The target is a UspA domain protein from Desulfofarcimen acetoxidans.

Target sequence: MNKVLLATDGSANSIKTAEFAANLFKNQPDIIVVLLTVIPQDRDLGLFELHIPEEEMEFLKNKSNEKAQYILNQTAKPLERVGIVVDKISKVGVPGETIADTAQSIYADQIIMGTRGHTFLKGLVLGSVAMRVLQLTKIPITLVKE

Starting binder: MRRLSDEIREFLASALRNLSAEEFREFLREHRDEFRDEDEPADEVDDDDVDAVLIFRDEDGNQFIVVMAMKDGEFEVLYAYREEEE

All structures and binding outcomes here are computed, not measured.

## Variant 1

The changes are N18L, A21V and E59L. Binder Ala21, in helix 2, packs on target Asp109 and Pro140, while Asn18 and Glu59 only graze the target. The model suggests that these changes leave affinity about where it was. Val21 keeps only the Pro140 contact, and neither leucine finds a surface to bury against. The starting design remains the reference.

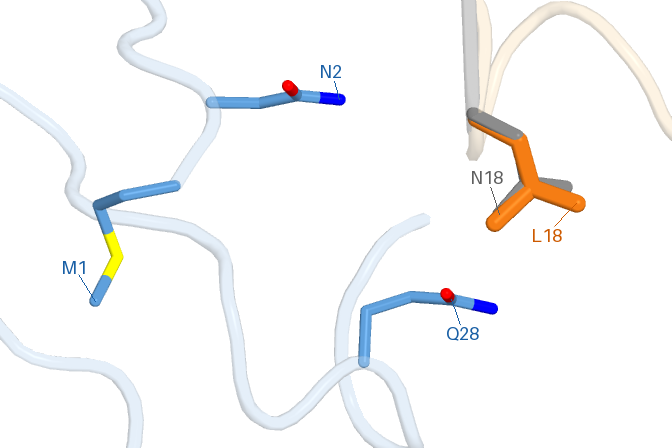
N18L near target Met1, Asn2 and Gln28, with the old side chain gray, the new one orange and target residues blue. Dashes in these pictures mark polar contacts in a single prediction; the text follows the consensus of the predictions, so the two can differ.

## Variant 2

Next come D47E and F75V. Binder loop residue Asp47 hydrogen-bonds to the backbone of target Phe120; Phe75, in strand 3, rests on target Phe20 and Leu24. The binder is now predicted to bind more readily. Glu47 packs along target Thr119, Phe120 and Leu121 and bonds to the backbone of all three, while Val75 retains Leu24. Glutamate's extra reach may help, though the changes are not tested separately. Both carry forward.

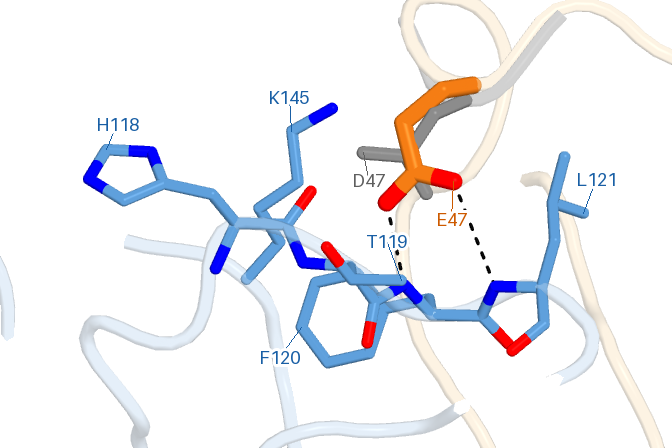
D47E beside target Thr119, Phe120, Leu121 and Lys145.

## Variant 3

This variant makes V53I, L54Q and Y79D. In binder strand 1, Val53 packs on target Phe120 and Leu143, and Leu54 on Pro140 and Ile141. Binder Tyr79 touches target Leu121. After these changes, computed affinity is higher. Ile53 also reaches target Leu124, Gln54 hydrogen-bonds to target Gln110 and Thr142, and Asp79 loses contact. Fuller nonpolar packing alongside a polar match plausibly helps. This becomes the reference.

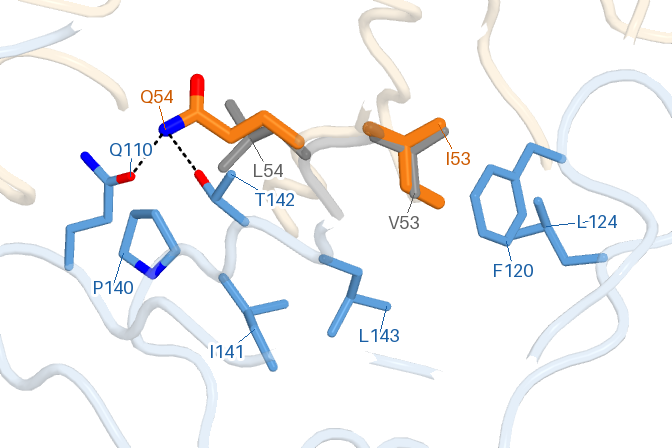
V53I and L54Q among target Gln110, Phe120, Leu124, Thr142 and Leu143.

## Variant 4

A21H is paired with D39P. Binder Ala21 packs on target Asp109 and Pro140, with a backbone hydrogen bond to the former; loop residue Asp39 has no stable contact. In predicted binding, the pair is a step backward. His21 adds target Ile139 but loses the bond, and Pro39 meets target Leu121. Histidine may be too bulky here. The reference stands.

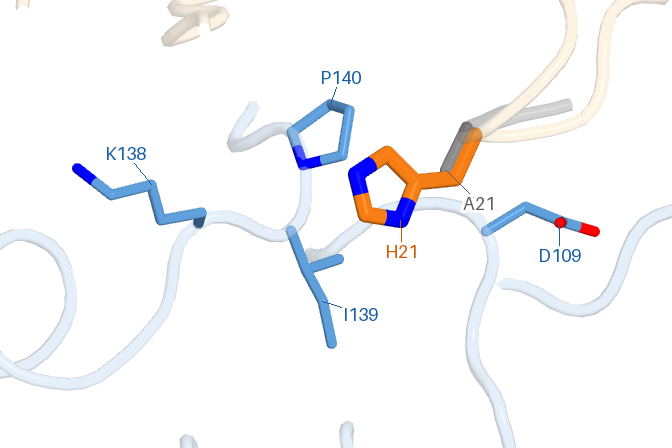
A21H against target Asp109, Ile139 and Pro140.

## Variant 5

L16V and L19S replace binder leucines in helix 1 and the following loop, both only brushing the target. The model suggests that they raise affinity. Val16 stays marginal and Ser19 has no lasting contact, so the contacts offer little explanation, although shedding poorly buried hydrophobic bulk could help. Both are kept.

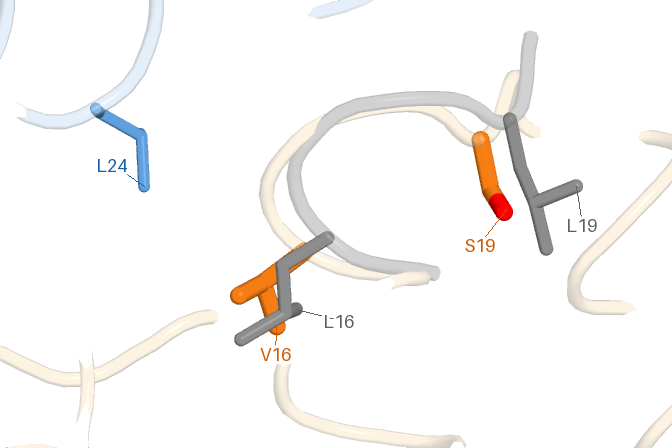
L16V and L19S near target Leu24.

## Variant 6

A21H and D39P return with M70I. Binder Ala21 touches target Pro140, Asp39 has no regular partner, and Met70, in strand 2, lies on target Phe20 and Asn23. The binder is now expected to bind less readily. His21 and Ile70 keep the same partners, and Pro39 reaches target Leu121. Binder Arg36 and Val45 lose their hold on that leucine, which may contribute. The variant is dropped.

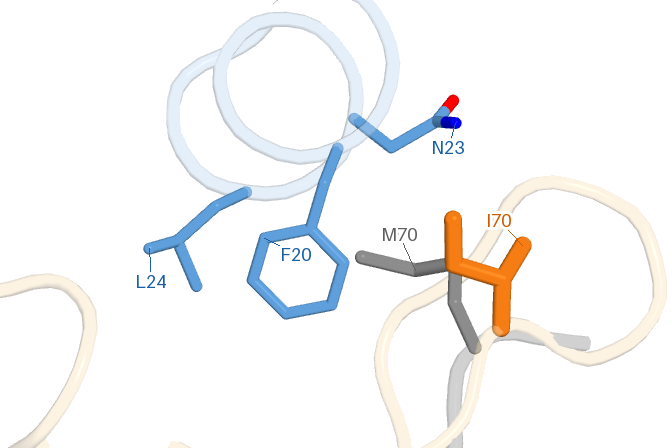
M70I beside target Phe20, Asn23 and Leu24.

## Variant 7

A42L comes with two reversions, E47D and I53V. Binder Ala42 touches target Leu121, Glu47 lines target Thr119 to Leu121, and Ile53 packs on target Phe120 and Leu143. After these changes, modelled affinity is lower. Leu42 loses contact, Asp47 keeps its hydrogen bonds but stops packing on Phe120, and Val53 keeps its partners. Looser packing on this target loop is a possible cause. None is retained.

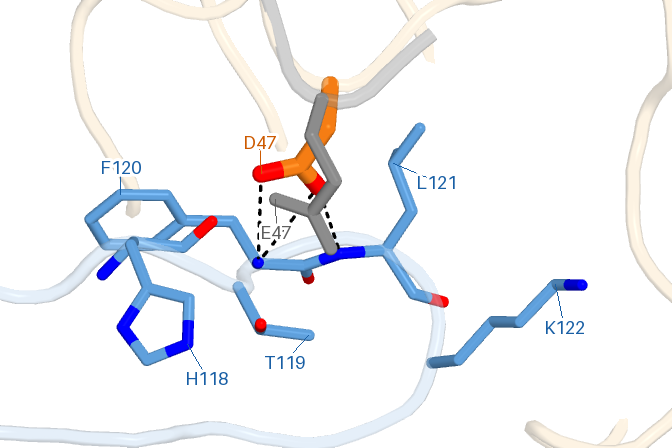
E47D along target Thr119, Phe120 and Leu121.

## Variant 8

D39P and A42L alter the same binder loop, where Ala42 packs on target Leu121 and Asp39 lacks a steady partner. For predicted binding, this is a step back from the reference, which stays. Neither new residue holds the target, and binder Arg36, Asp79 and Tyr81 lose contacts with target Phe120 or Leu121. Both variants containing Leu42 fall behind, hinting that a small residue fits better.

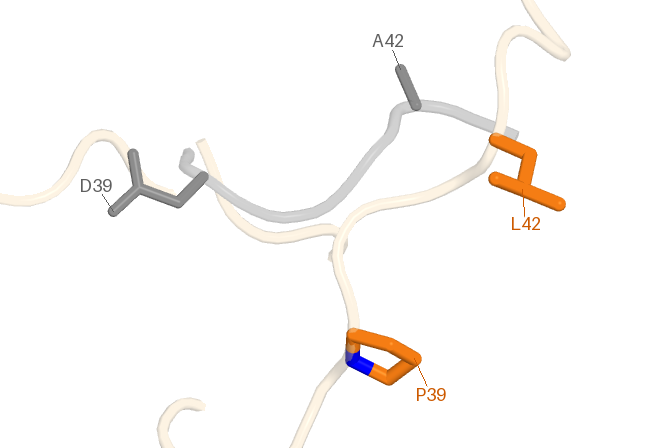
A42L and D39P, with the old binder overlaid on the new pose and no target residue close enough to draw.

## Variant 9

The changes are E38D, E47F and E59S. Binder Glu47 bonds to the backbone of target Phe120 and Leu121, while Glu38 and Glu59 are peripheral. The model suggests that affinity ends up lower. Phe47 keeps only its backbone bond to target Lys145, and Asp38 and Ser59 make no stable contact. An aromatic ring cannot replace the carboxylate's hydrogen bonds and may fit poorly. The reference holds.

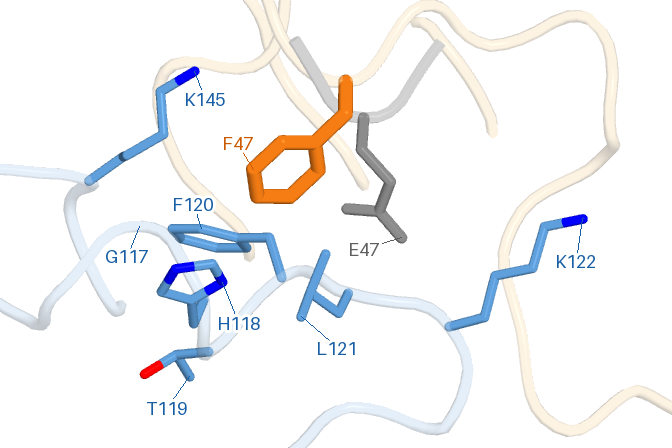
E47F near target Thr119, Phe120, Leu121 and Lys145.

## Variant 10

E47A joins D48N and E83M. Binder Glu47 grips the target's Phe120 loop, Asp48 skims target Lys145, and Glu83 skims target Gly123 and Leu124. The binder is predicted to bind much as before, so the reference stays. Ala47 gives up the loop contacts, Asn48 remains marginal, and Met83 packs on Leu124. Either that packing compensates, or Glu47 matters less than its contacts imply.

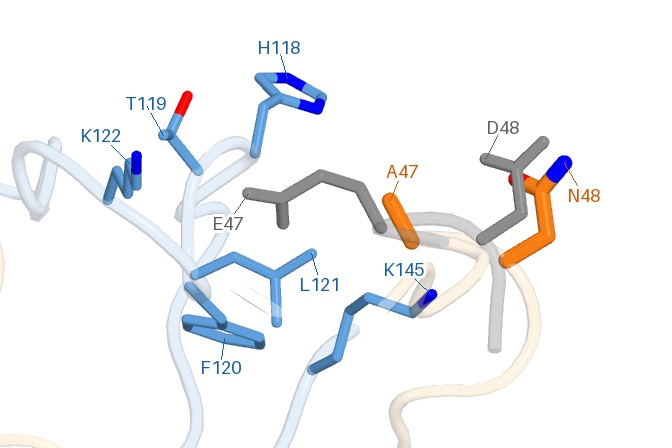
E47A and D48N near target Thr119, Phe120, Leu121 and Lys145.

## Variant 11

Here the changes are R36M and D51R. Binder Arg36 hydrogen-bonds to the backbone of target Leu121, and Asp51 pairs backbone to backbone with target Lys145. Afterward, computed affinity is lower. Met36 loses contact, while Arg51 keeps the pairing and adds target Lys16 and Phe20. The lost bond, or a positive charge placed near lysines, may outweigh those additions. Neither is kept.

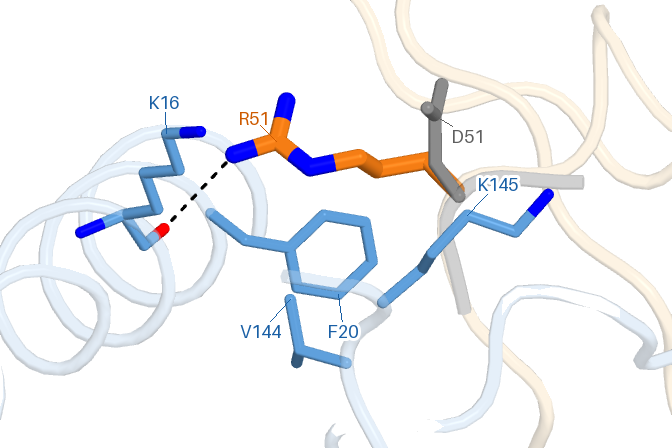
D51R among target Lys16, Phe20, Val144 and Lys145.

## Variant 12

D79E, Y81L and E83R all lie in binder strand 3. Asp79 and Tyr81 pack on target Leu121, Tyr81 also packs on and hydrogen-bonds to target Phe120, and Glu83 is marginal. In predicted binding, the set is neither a clear gain nor a loss. Leu81 retains Leu121, while Glu79 and Arg83 only brush the target. This edge appears tolerant. The reference is unchanged.

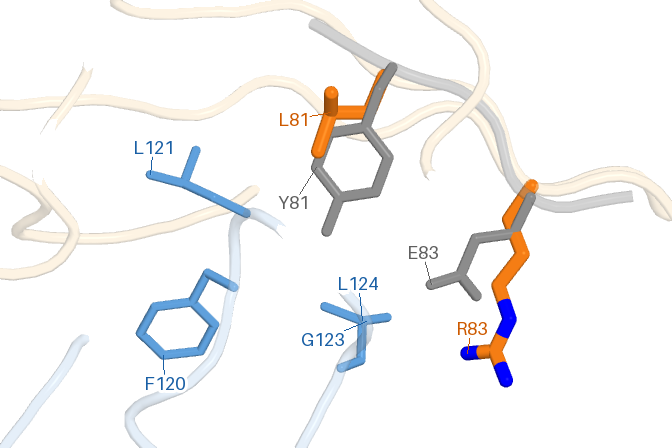
Y81L and E83R near target Phe120, Leu121, Gly123 and Leu124.

## Variant 13

This variant combines A15L, D39P and R57T. Binder Ala15 and Asp39 make no steady contact; Arg57, in strand 1, bonds to the backbones of target Leu134 and Thr137 and packs on Lys138. The model suggests that affinity rises. Leu15 and Pro39 stay off the target, and Thr57 only grazes Lys138. Removing a positive charge beside that lysine might help, as might binder Gln54 regaining its packing on target Thr142. All three changes enter the reference.

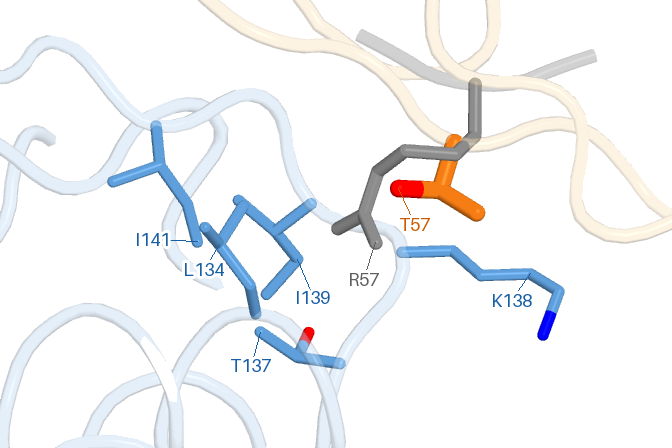
R57T near target Leu134, Thr137 and Lys138.

## Variant 14

Next are V16W and V50D. The backbone of binder Val16 bonds to target Gln110, and loop residue Val50 packs on target Phe120 and Leu121. The binder is now predicted to bind far less readily. Trp16 reaches target Phe20, Leu24 and Thr142, while Asp50 bonds to the Phe120 loop and forms a salt bridge with target Lys145. Despite these contacts, burying a charge or wedging in a large ring may be costly. Both are discarded.

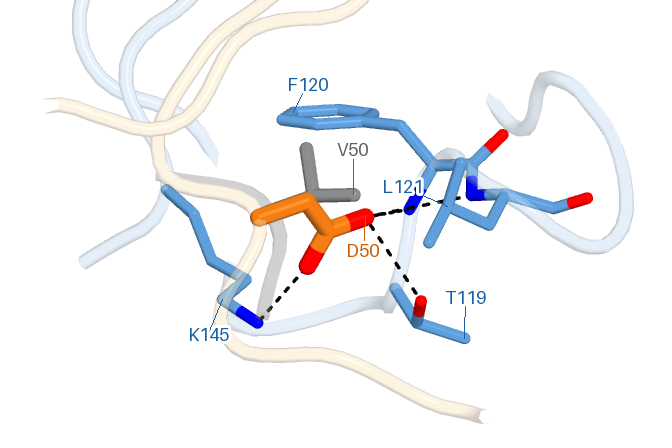
V50D among target Thr119, Phe120, Leu121 and Lys145.

## Variant 15

The changes are R17M, G73Y and Y81W. Binder Arg17 packs on target Leu24, Gly73 skims target Asn23 and Lys26, and Tyr81 bonds to target Phe120 and packs on Lys122. After these changes, modelled affinity is much lower. Met17 retains Leu24 and Tyr73 packs on Asn23 and Lys26, but Trp81 nearly loses contact. Replacing a loop glycine may also strain the binder. The reference stays.

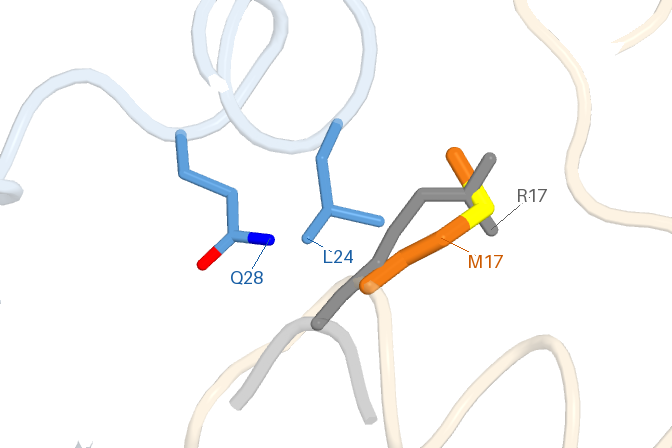
R17M beside target Leu24 and Gln28.

## Variant 16

A21H and M70I now accompany Y81F. Binder Ala21 grazes target Pro140, Met70 covers target Phe20 and Asn23, and Tyr81 bonds to the backbone of target Phe120. In predicted binding, this is a step backward. His21 packs on Pro140, Ile70 keeps its partners, and Phe81, lacking the hydroxyl, loses contact. Every variant with His21 falls behind, though it is never tested alone. None carries forward.

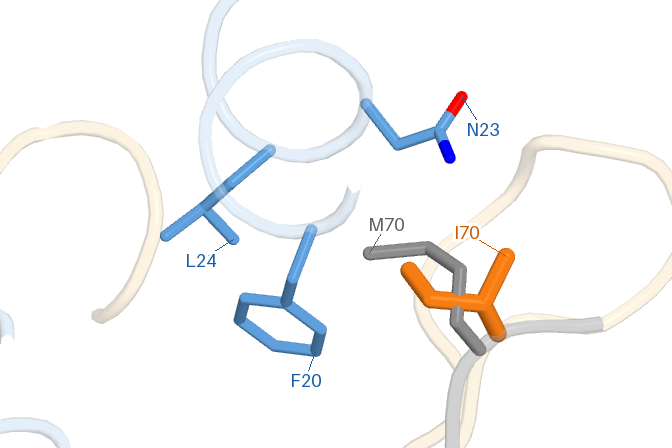
M70I against target Phe20, Asn23 and Leu24.

## Variant 17

A52T comes with E59N and E83D. Binder Ala52, in strand 1, packs on target Phe20 and Val144; both glutamates are peripheral. The model suggests that affinity drops. Thr52 trades Val144 for a bond to the backbone of target Leu143, Asn59 packs on target Lys138, and Asp83 loses contact. Binder Gln54 also loses its bond to target Gln110, so threonine may disturb the strand's fit. The reference stands.

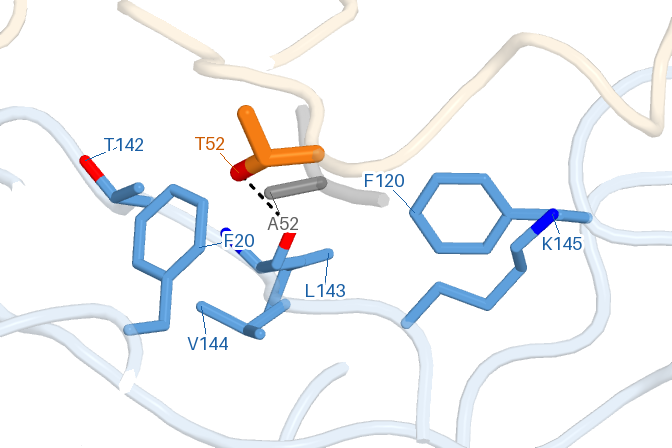
A52T among target Phe20, Leu143 and Val144.

## Variant 18

D37E and D48Q alter binder loop residues that skim target Lys122 and Lys145, respectively. The binder is now expected to bind less readily. Glu37 loses contact and Gln48 stays marginal. These small shifts explain little, although weaker attraction to the lysines is possible. Neither change is kept.

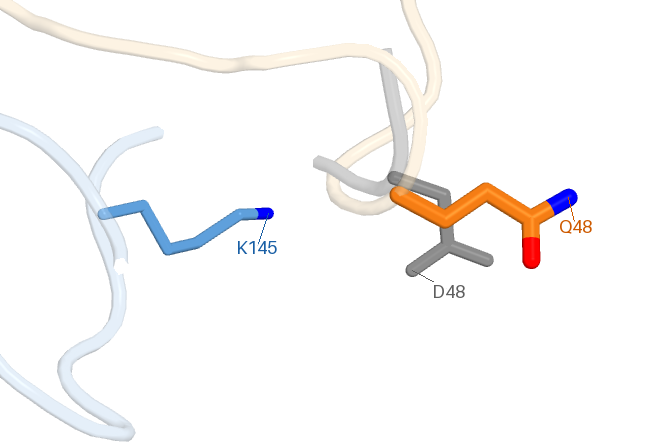
D48Q near target Lys145.

## Variant 19

The changes are I53T and M70Q. Binder Ile53 packs on target Phe120 and Leu143, and Met70 on target Phe20 and Asn23. After these changes, predicted affinity is much lower. Thr53 keeps its backbone pairing but loses its packing; Gln70 keeps its partners and adds a hydrogen bond to Asn23. Polar groups probably suit these hydrophobic patches poorly. The reference is retained.

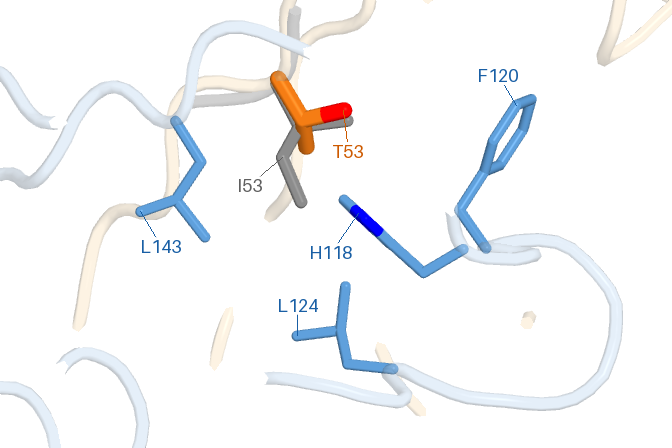
I53T among target Phe120, Leu124 and Leu143.

## The resulting design

Variant 13 is the best overall, with a confidently modelled interface and far better predicted binding than the start. It carries A15L, L16V, L19S, D39P, D47E, V53I, L54Q, R57T, F75V and Y79D.

Final binder: MRRLSDEIREFLASLVRNSSAEEFREFLREHRDEFRDEPEPADEVDEDDVDAIQIFTDEDGNQFIVVMAMKDGEVEVLDAYREEEE

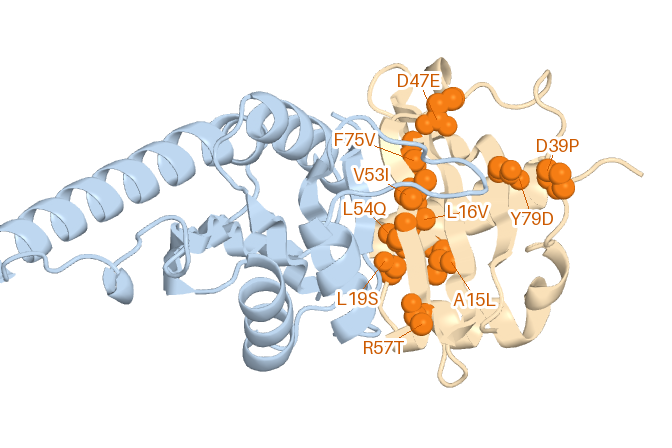
The final complex, with the target pale blue, the binder pale orange and side chains that differ from the start as orange spheres.

## What this target wants

The predictions favor a binder strand whose residues 51, 53 and 55 pair with the backbones of target Lys145, Leu143 and Ile141. Along it, they favor small Ala52 against target Phe20 and Val144, hydrophobic Ile53 against Phe120 and Leu143, and polar Gln54 toward Gln110 and Thr142.

The target's Phe120 loop is best met by nonpolar Val50, with Glu47 and Tyr81 bonding to its backbone, although alanine at binder position 47 and leucine at 81 are tolerated in combination with other changes. Binder Met70 and Val75 supply nonpolar cover for target Phe20 and Leu24.

The predictions disfavor variants with bulk at binder positions 16, 21, 42 or 73, polar side chains at 50, 52, 53 or 70, phenylalanine at 47, or arginine at 51. Since the changes always come in groups, each preference is an inference, and extra contacts alone do not ensure better predicted binding.